Engineer: The target is a DUF4168 domain-containing protein from an unclassified Sphingomonas.

Target sequence: MAMTKCLIGPAAAFSAVVWPAAIPAQDAPLNPSYSQRDIHQYASALFEILAVRRVADGRLKAAPAAERPLIQRQAQTAMTTILAKHGLDEASFNRITAEVQRRPALRRDVRQQVMREGVGF

Starting minibinder: MSKEEAKEIIEKVIQDQNAFIMLLFAYKEDGEGSKETLKKKFDKIVKRAEKVIKQFENDEDEEVKETYEEMKEVHEQVVKVFYKVVMN

A model of the two together, with the target as the first chain:
């Protein structure tokens, strides 16, 4: 499961915080263009979601097994709320994540925007 | 070594670089961690990046070169973020 760590949904596993990793280059030119607004929406959501995952991972490490499903549901709800705030949903976010993983130029643009969110570059 | 193996080595460094940048953001926003711990992690990740640079700087495969160049870009970001967040 080479790309799953940034995906969102009921089947998504919580893990250490990671940005989308590169995967083998795509061969299809039919991928849509992403505007700066699209990149900004995605990167802002990604920045907030990574923070939610970091907090949730800490809580899960400390929690008894019986509490883990509640912690996971709370984190999933928070992530869904973040997506809606930025005009996204699970399907669109996961689709863009897959494209970021396949396209080096898009990945660079997302990274630059995340740096603006984190430290103002 | 195969190009797939070379890319995987470089990509592992990128993953760890990105994870470290997220620790720097957490330190900036929430005060999580300490300067001493972050400096130790910074020294380790920079040393790993420099080893990978030496290992692959003369590789001629275009896919390895593309991945290597991305790693170098992230390395520069690690240094910039560390100094802005921890040393300033």
């Amino acid at each position: 499961m080479a790309m799953t760590k940034c995906l969102i949904g009921p089947a998504a596993a919580f893990s250490a915080v990671v940005w989308p990793a590169a995967i083998p280059a795509q061969d299809a030119p039919l991928n849509p263009s992403y505007s700066q607004r699209d990149i900004h929406q995605y990167a802002s959501a990604l920045f907030e979601i990574l923070a939610v995952r970091r907090v949730a991972d800490g809580r899960l490490k400390a929690a008894p097994a019986a509490e883990r499903p509640l912690i996971q549901r709370q984190a999933q709800t928070a992530m869904t709320t973040i997506l809606a705030k930025h005009g996204l949903d699970e399907a669109s976010f996961n689709r863009i994540t897959a494209e970021v993983q396949r396209r080096p130029a898009l990945r660079r643009d997302v990274r630059q925007q995340v740096m603006r969110e984190g430290v103002g570059f | 070594m195969s190009k797939e193996e070379a890319k995987e080595i470089i990509e592992k460094v990128i993953q760890d670089q990105n994870a470290f940048i997220m620790l720097l953001f957490a330190y900036k926003e929430d005060g999580e961690g300490s300067k001493e711990t972050l400096k130790k992690k910074f020294d380790k990740i920079v040393k790993r990046a420099e080893k990978v640079i030496k290992q692959f700087e003369n590789d001629e495969d275009e896919e390895v070169k593309e991945t290597y160049e991305e790693m170098k870009e992230v390395h520069e970001q690690v240094v910039k973020v560390f100094y802005k967040v921890v040393m300033n």

Analyst: All structures and binding outcomes here are computed predictions, untested by experiment.

Engineer: The first trial puts E11N in the binder's helix 1 and Q77D in helix 3. What happens?

Analyst: The pair is predicted to boost binding and becomes the running best. Binder position 11 only grazes target Ala22, before and after. Asp77 keeps the glutamine's packing against target Met115 and adds a salt bridge to target Arg111, which also switches binder partners from Glu70 to Glu73. The added charge pairing plausibly helps, though neither substitution is tested alone.

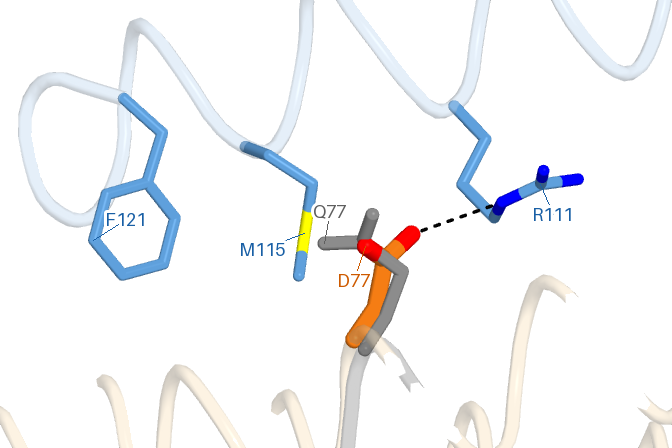
Q77D beside target Arg111, Met115 and Phe121, with the old side chain gray, the new one orange and target residues blue. Only one of the repeated predictions is pictured each time, with dashes for its possible hydrogen bonds; the description keeps to bonds found in a majority of the models.

Engineer: What about E73Q with D77Q?

Analyst: That ranks far worse and is dropped. Neutral amides cannot reproduce the salt bridges from Glu73 to target Arg108 and Arg111, or from Asp77 to Arg111. Lost charge is a likely cause, but the variant cannot be placed reliably, so its contacts are unknown.

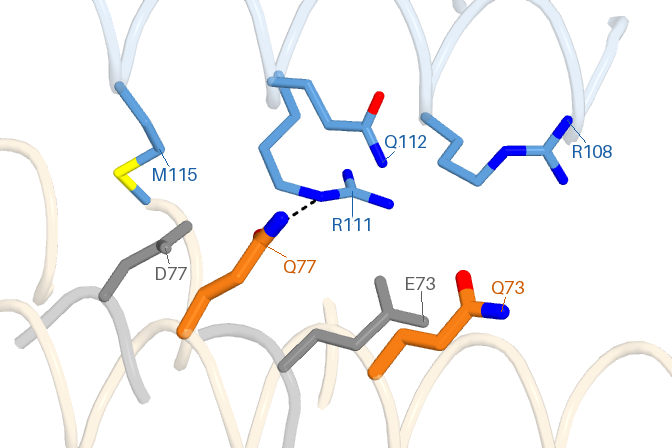
D77Q and E73Q with target Arg108, Arg111, Gln112 and Met115.

Engineer: And V81A alone, in helix 3?

Analyst: It brings a large predicted loss, so valine stays. Val81 reaches target Met115, Val119 and Phe121, whereas alanine reaches only Met115. In this design, the shorter side chain seems to leave that hydrophobic patch poorly covered.

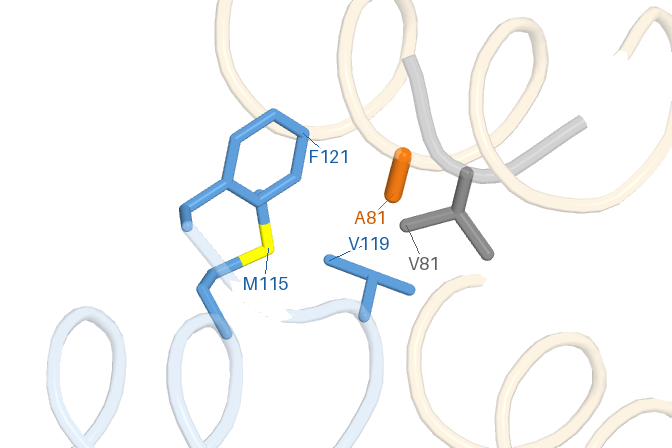
V81A with target Met115, Val119 and Phe121.

Engineer: How does M22Q in helix 1 fare with V85I in helix 3?

Analyst: The design ranks better, and both substitutions join the running best. Met22 lies against target Val17, Trp19 and Leu50; glutamine keeps only Leu50 of these but hydrogen-bonds to target Arg54. Ile85 settles against target Val119, which the shorter valine scarcely reaches. Either change could account for the gain.

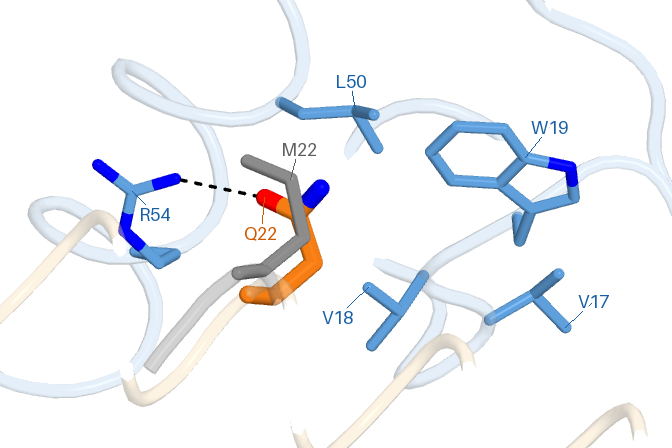
M22Q among target Val17, Trp19, Leu50 and Arg54.

Engineer: What do N18F and D30Q do in helix 1?

Analyst: They are predicted to diminish binding and are set aside. Phe18 retains the asparagine's contact with target Trp19 and adds target Arg111. Gln30 gives up the aspartate's charge and its marginal contact with target Arg54. Binder Phe25 also leaves target Met115, and binder Lys84 leaves target Val119, so the cost may be indirect.

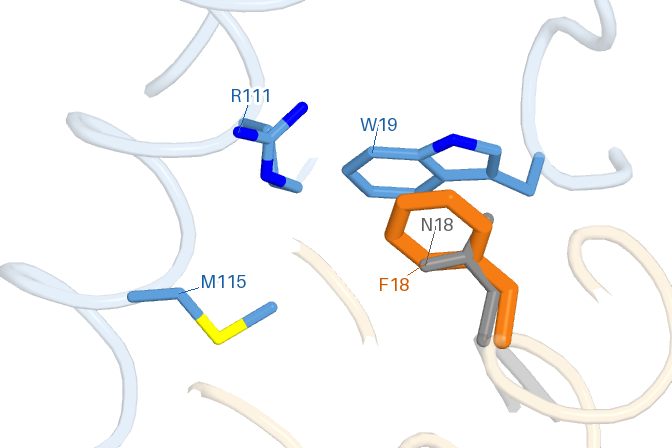
N18F near target Trp19, Arg111 and Met115.

Engineer: What comes of F25H in helix 1 with E73K?

Analyst: A large predicted loss, and neither is kept. Phe25 rests on target Phe47, Met115 and Gly118, a surface likely to suit the more polar histidine less well. Lys73 puts positive charge where glutamate pairs with target Arg108 and Arg111. Both could hurt, but no dependable bound arrangement emerges to show how.

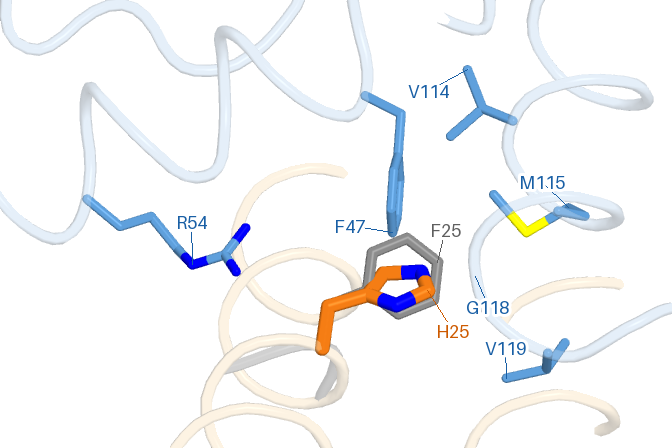
F25H laid onto the earlier design's pose, with target Phe47, Met115, Gly118 and Val119.

Engineer: And Q22E with K80I in helix 3?

Analyst: This variant ranks worse, leaving the running best unchanged. Glu22 keeps target Leu50 and adds target Trp19, but trades the hydrogen bond to target Arg54 for a salt bridge to neighboring Arg53. Lys80 packs against target Phe121, presumably through its long carbon chain, while isoleucine finds no lasting contact. Either loss might outweigh the new bridge.

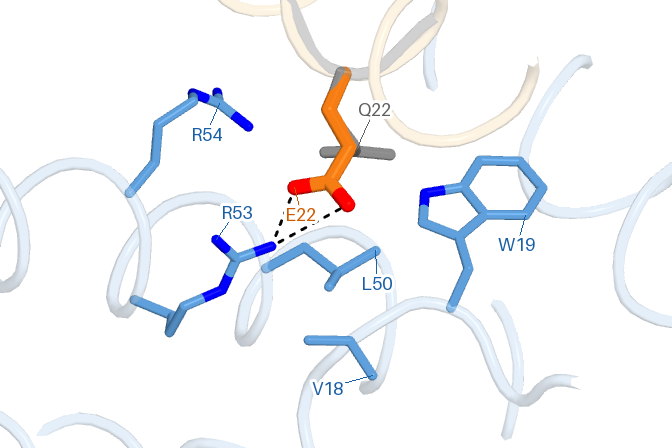
Q22E with target Trp19, Leu50, Arg53 and Arg54.

Engineer: How about A26D in helix 1 with V81I?

Analyst: It is predicted to bind far more weakly and is discarded. Asp26 adds a salt bridge to alanine's packing against target Arg54, but binder Gln22 loses its hydrogen bond to that arginine. Ile81 touches target Met115 instead of Val119 and Phe121, while binder Ile21 and Phe25 lose Met115. The added bulk may unsettle neighboring contacts.

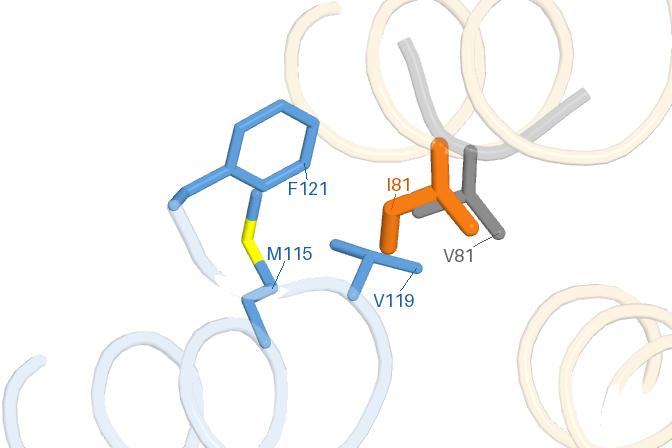
V81I beside target Met115, Val119 and Phe121.

Engineer: What does D30Y do by itself?

Analyst: It ranks worse, so Asp30 remains. Aspartate only skims target Arg54 and Val55, and tyrosine likewise skims target Ala51 and Arg54. Binder Gln22 loses its Arg54 hydrogen bond, and binder Val81 loses target Val119. The ring apparently offers too little to replace a negative charge near arginine.

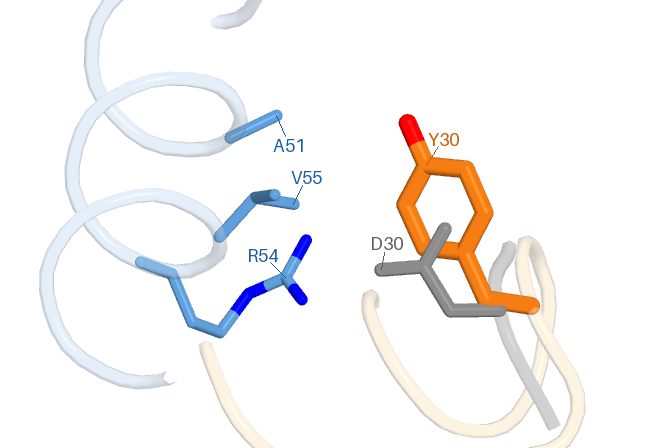
D30Y with target Ala51, Arg54 and Val55.

Engineer: And A26R?

Analyst: That is a predicted loss, and alanine stays. Arg26 still lies against target Arg54, but now positive charges sit close together. Binder Gln22 loses its hold on target Leu50 and Arg54. Repulsion, crowding or both could be responsible.

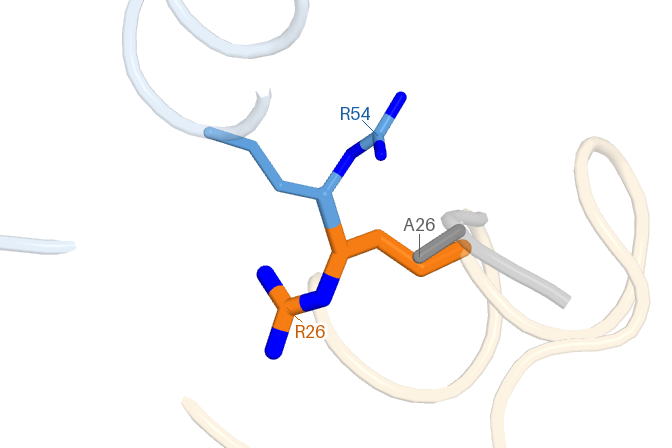
A26R beside target Arg54.

Engineer: What about A26H at the same site?

Analyst: Histidine ranks far worse and is not kept. It preserves the packing against target Arg54 and even adds a hydrogen bond to it, so the contacts do not explain the result. Together with the aspartate and arginine variants, it suggests that binder position 26 favors a small side chain.

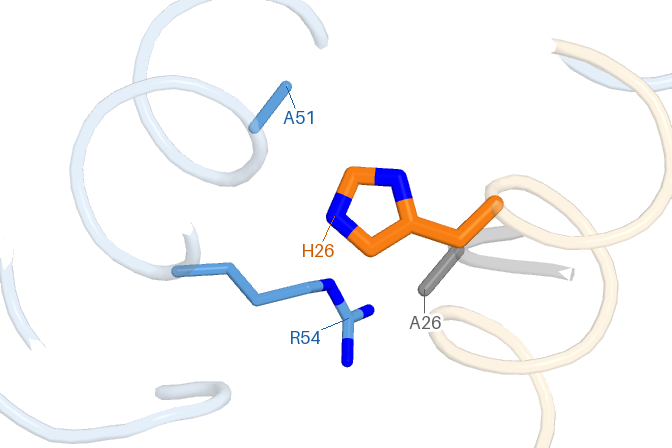
A26H with target Ala51 and Arg54.

Engineer: What does V81A do on the current running best?

Analyst: Here it is predicted to bind more tightly, and it is carried forward. Ala81 gives up valine's contact with target Phe121 but keeps target Val119. Binder Ile21 gains target Trp19, and binder Phe25 exchanges target Met115 for Val114 and Val119. The earlier V81A trial lacks M22Q and V85I, so the reversal points to that pair. Perhaps Ile85 now covers Val119, letting a smaller residue at 81 ease the fit, though its role is not isolated.

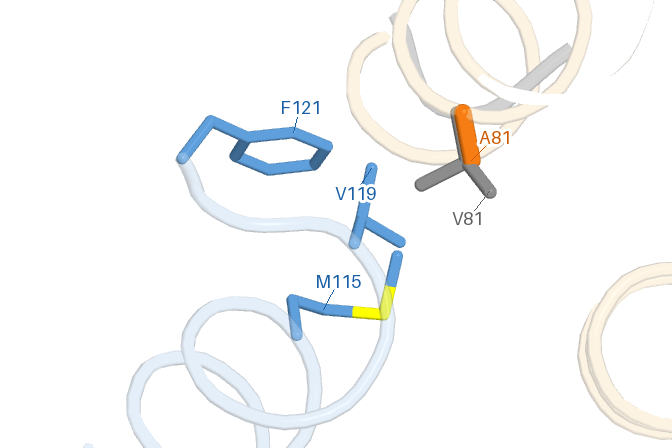
V81A near target Met115, Val119 and Phe121.

Engineer: How do F25Y and E29S, both in helix 1, compare?

Analyst: They are predicted to diminish binding sharply and are dropped. Tyr25 holds target Phe47 and Gly118 but loses target Val114 and Val119, possibly because its hydroxyl fits poorly against this nonpolar surface. Glu29 only brushes target Phe47, Arg54 and Gly118, and serine brushes just Arg54, but the missing charge could also matter.

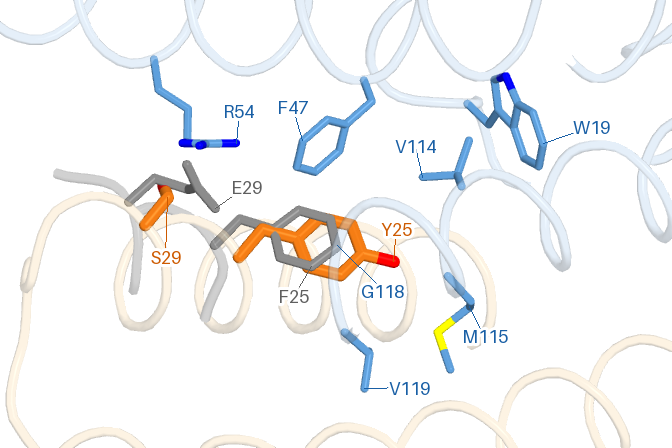
F25Y and E29S with target Phe47, Arg54, Val114, Gly118 and Val119.

Engineer: And F25V with D77E?

Analyst: The pair ranks far worse, so the running best stands. Val25 also loses target Val114 and Val119, probably for lack of reach. Glu77 keeps the salt bridge to target Arg111 but lacks aspartate's packing against target Met115 and Phe121. Even substitutions that conserve hydrophobicity or charge can change the fit.

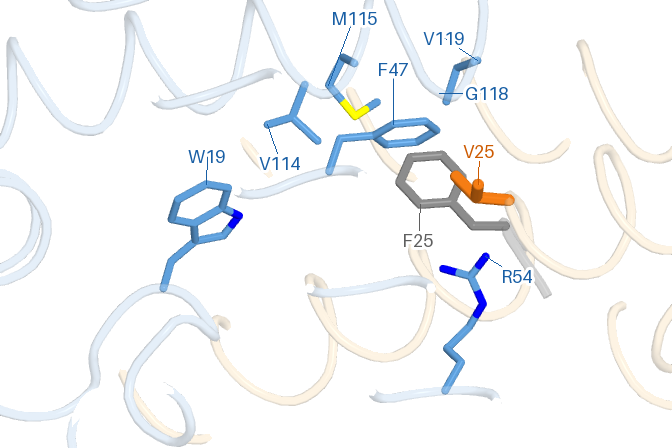
F25V among target Phe47, Val114, Gly118 and Val119.

Engineer: What happens with K28F in helix 1 and K80N?

Analyst: The predicted loss is large, and both lysines stay. Lys28 hydrogen-bonds to the backbone of target Gly118, whereas the phenyl ring has no donor and hardly meets it. Asn80 still contacts target Phe121. The lost hydrogen bond may contribute, as may the loss of binder Asp30's salt bridge to target Arg54, which the running best now makes.

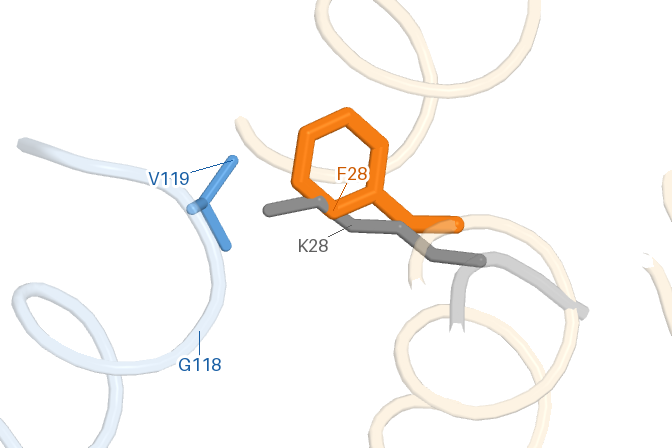
K28F beside target Gly118 and Val119.

Engineer: And Q22E with E70M in helix 3?

Analyst: That design is predicted to bind much more weakly and is set aside. Glu22 again pairs with target Arg53, giving up glutamine's contacts with target Leu50 and Arg54. Met70 lies along target Arg107 and Arg108 but cannot make glutamate's salt bridge to Arg107. Their separate effects are unresolved.

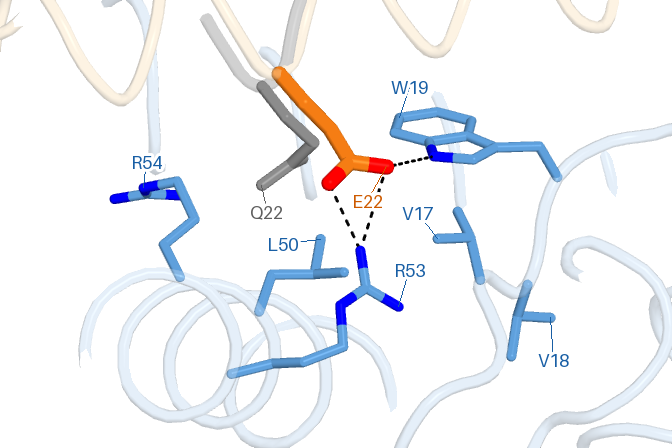
Q22E near target Leu50, Arg53 and Arg54.

Engineer: Which design is best overall?

Analyst: The one carrying E11N, M22Q, Q77D, V81A and V85I. It ranks far better than the start, and its interface is predicted with confidence.

Final sequence: MSKEEAKEIINKVIQDQNAFIQLLFAYKEDGEGSKETLKKKFDKIVKRAEKVIKQFENDEDEEVKETYEEMKEVHEDVVKAFYKIVMN

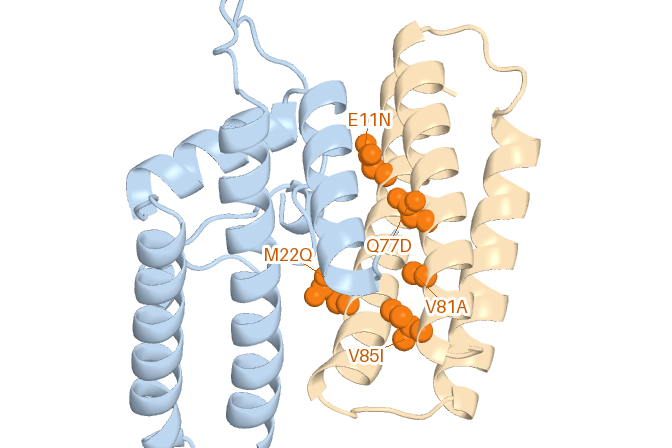
The whole final complex, with the target pale blue, the binder pale orange and side chains that differ from the start as orange spheres.

Engineer: What does this target want from a binder?

Analyst: On binder helix 3, the predictions favor acidic Glu70, Glu73 and Asp77 facing the target's Arg107, Arg108 and Arg111. Farther along, binder Lys80 covers target Phe121, and binder Ala81, Lys84 and Ile85 gather around target Val119. Alanine at 81 is favored only in the design that already has Gln22 and Ile85.

On helix 1, they favor the nonpolar ring of Phe25 against target Phe47, Val114, Gly118 and Val119, with hydrophobic Ile21 on target Trp19 and Met115. Binder Lys28 donates a hydrogen bond to the target backbone, while neutral Gln22 and acidic Asp30 engage target Arg54.

They disfavor bulk at binder position 26 and tyrosine at 30. On evidence from paired substitutions, they also disfavor replacing Phe25 or Lys28, putting glutamate at 22, and neutralizing or reversing the acids that face the target's arginines.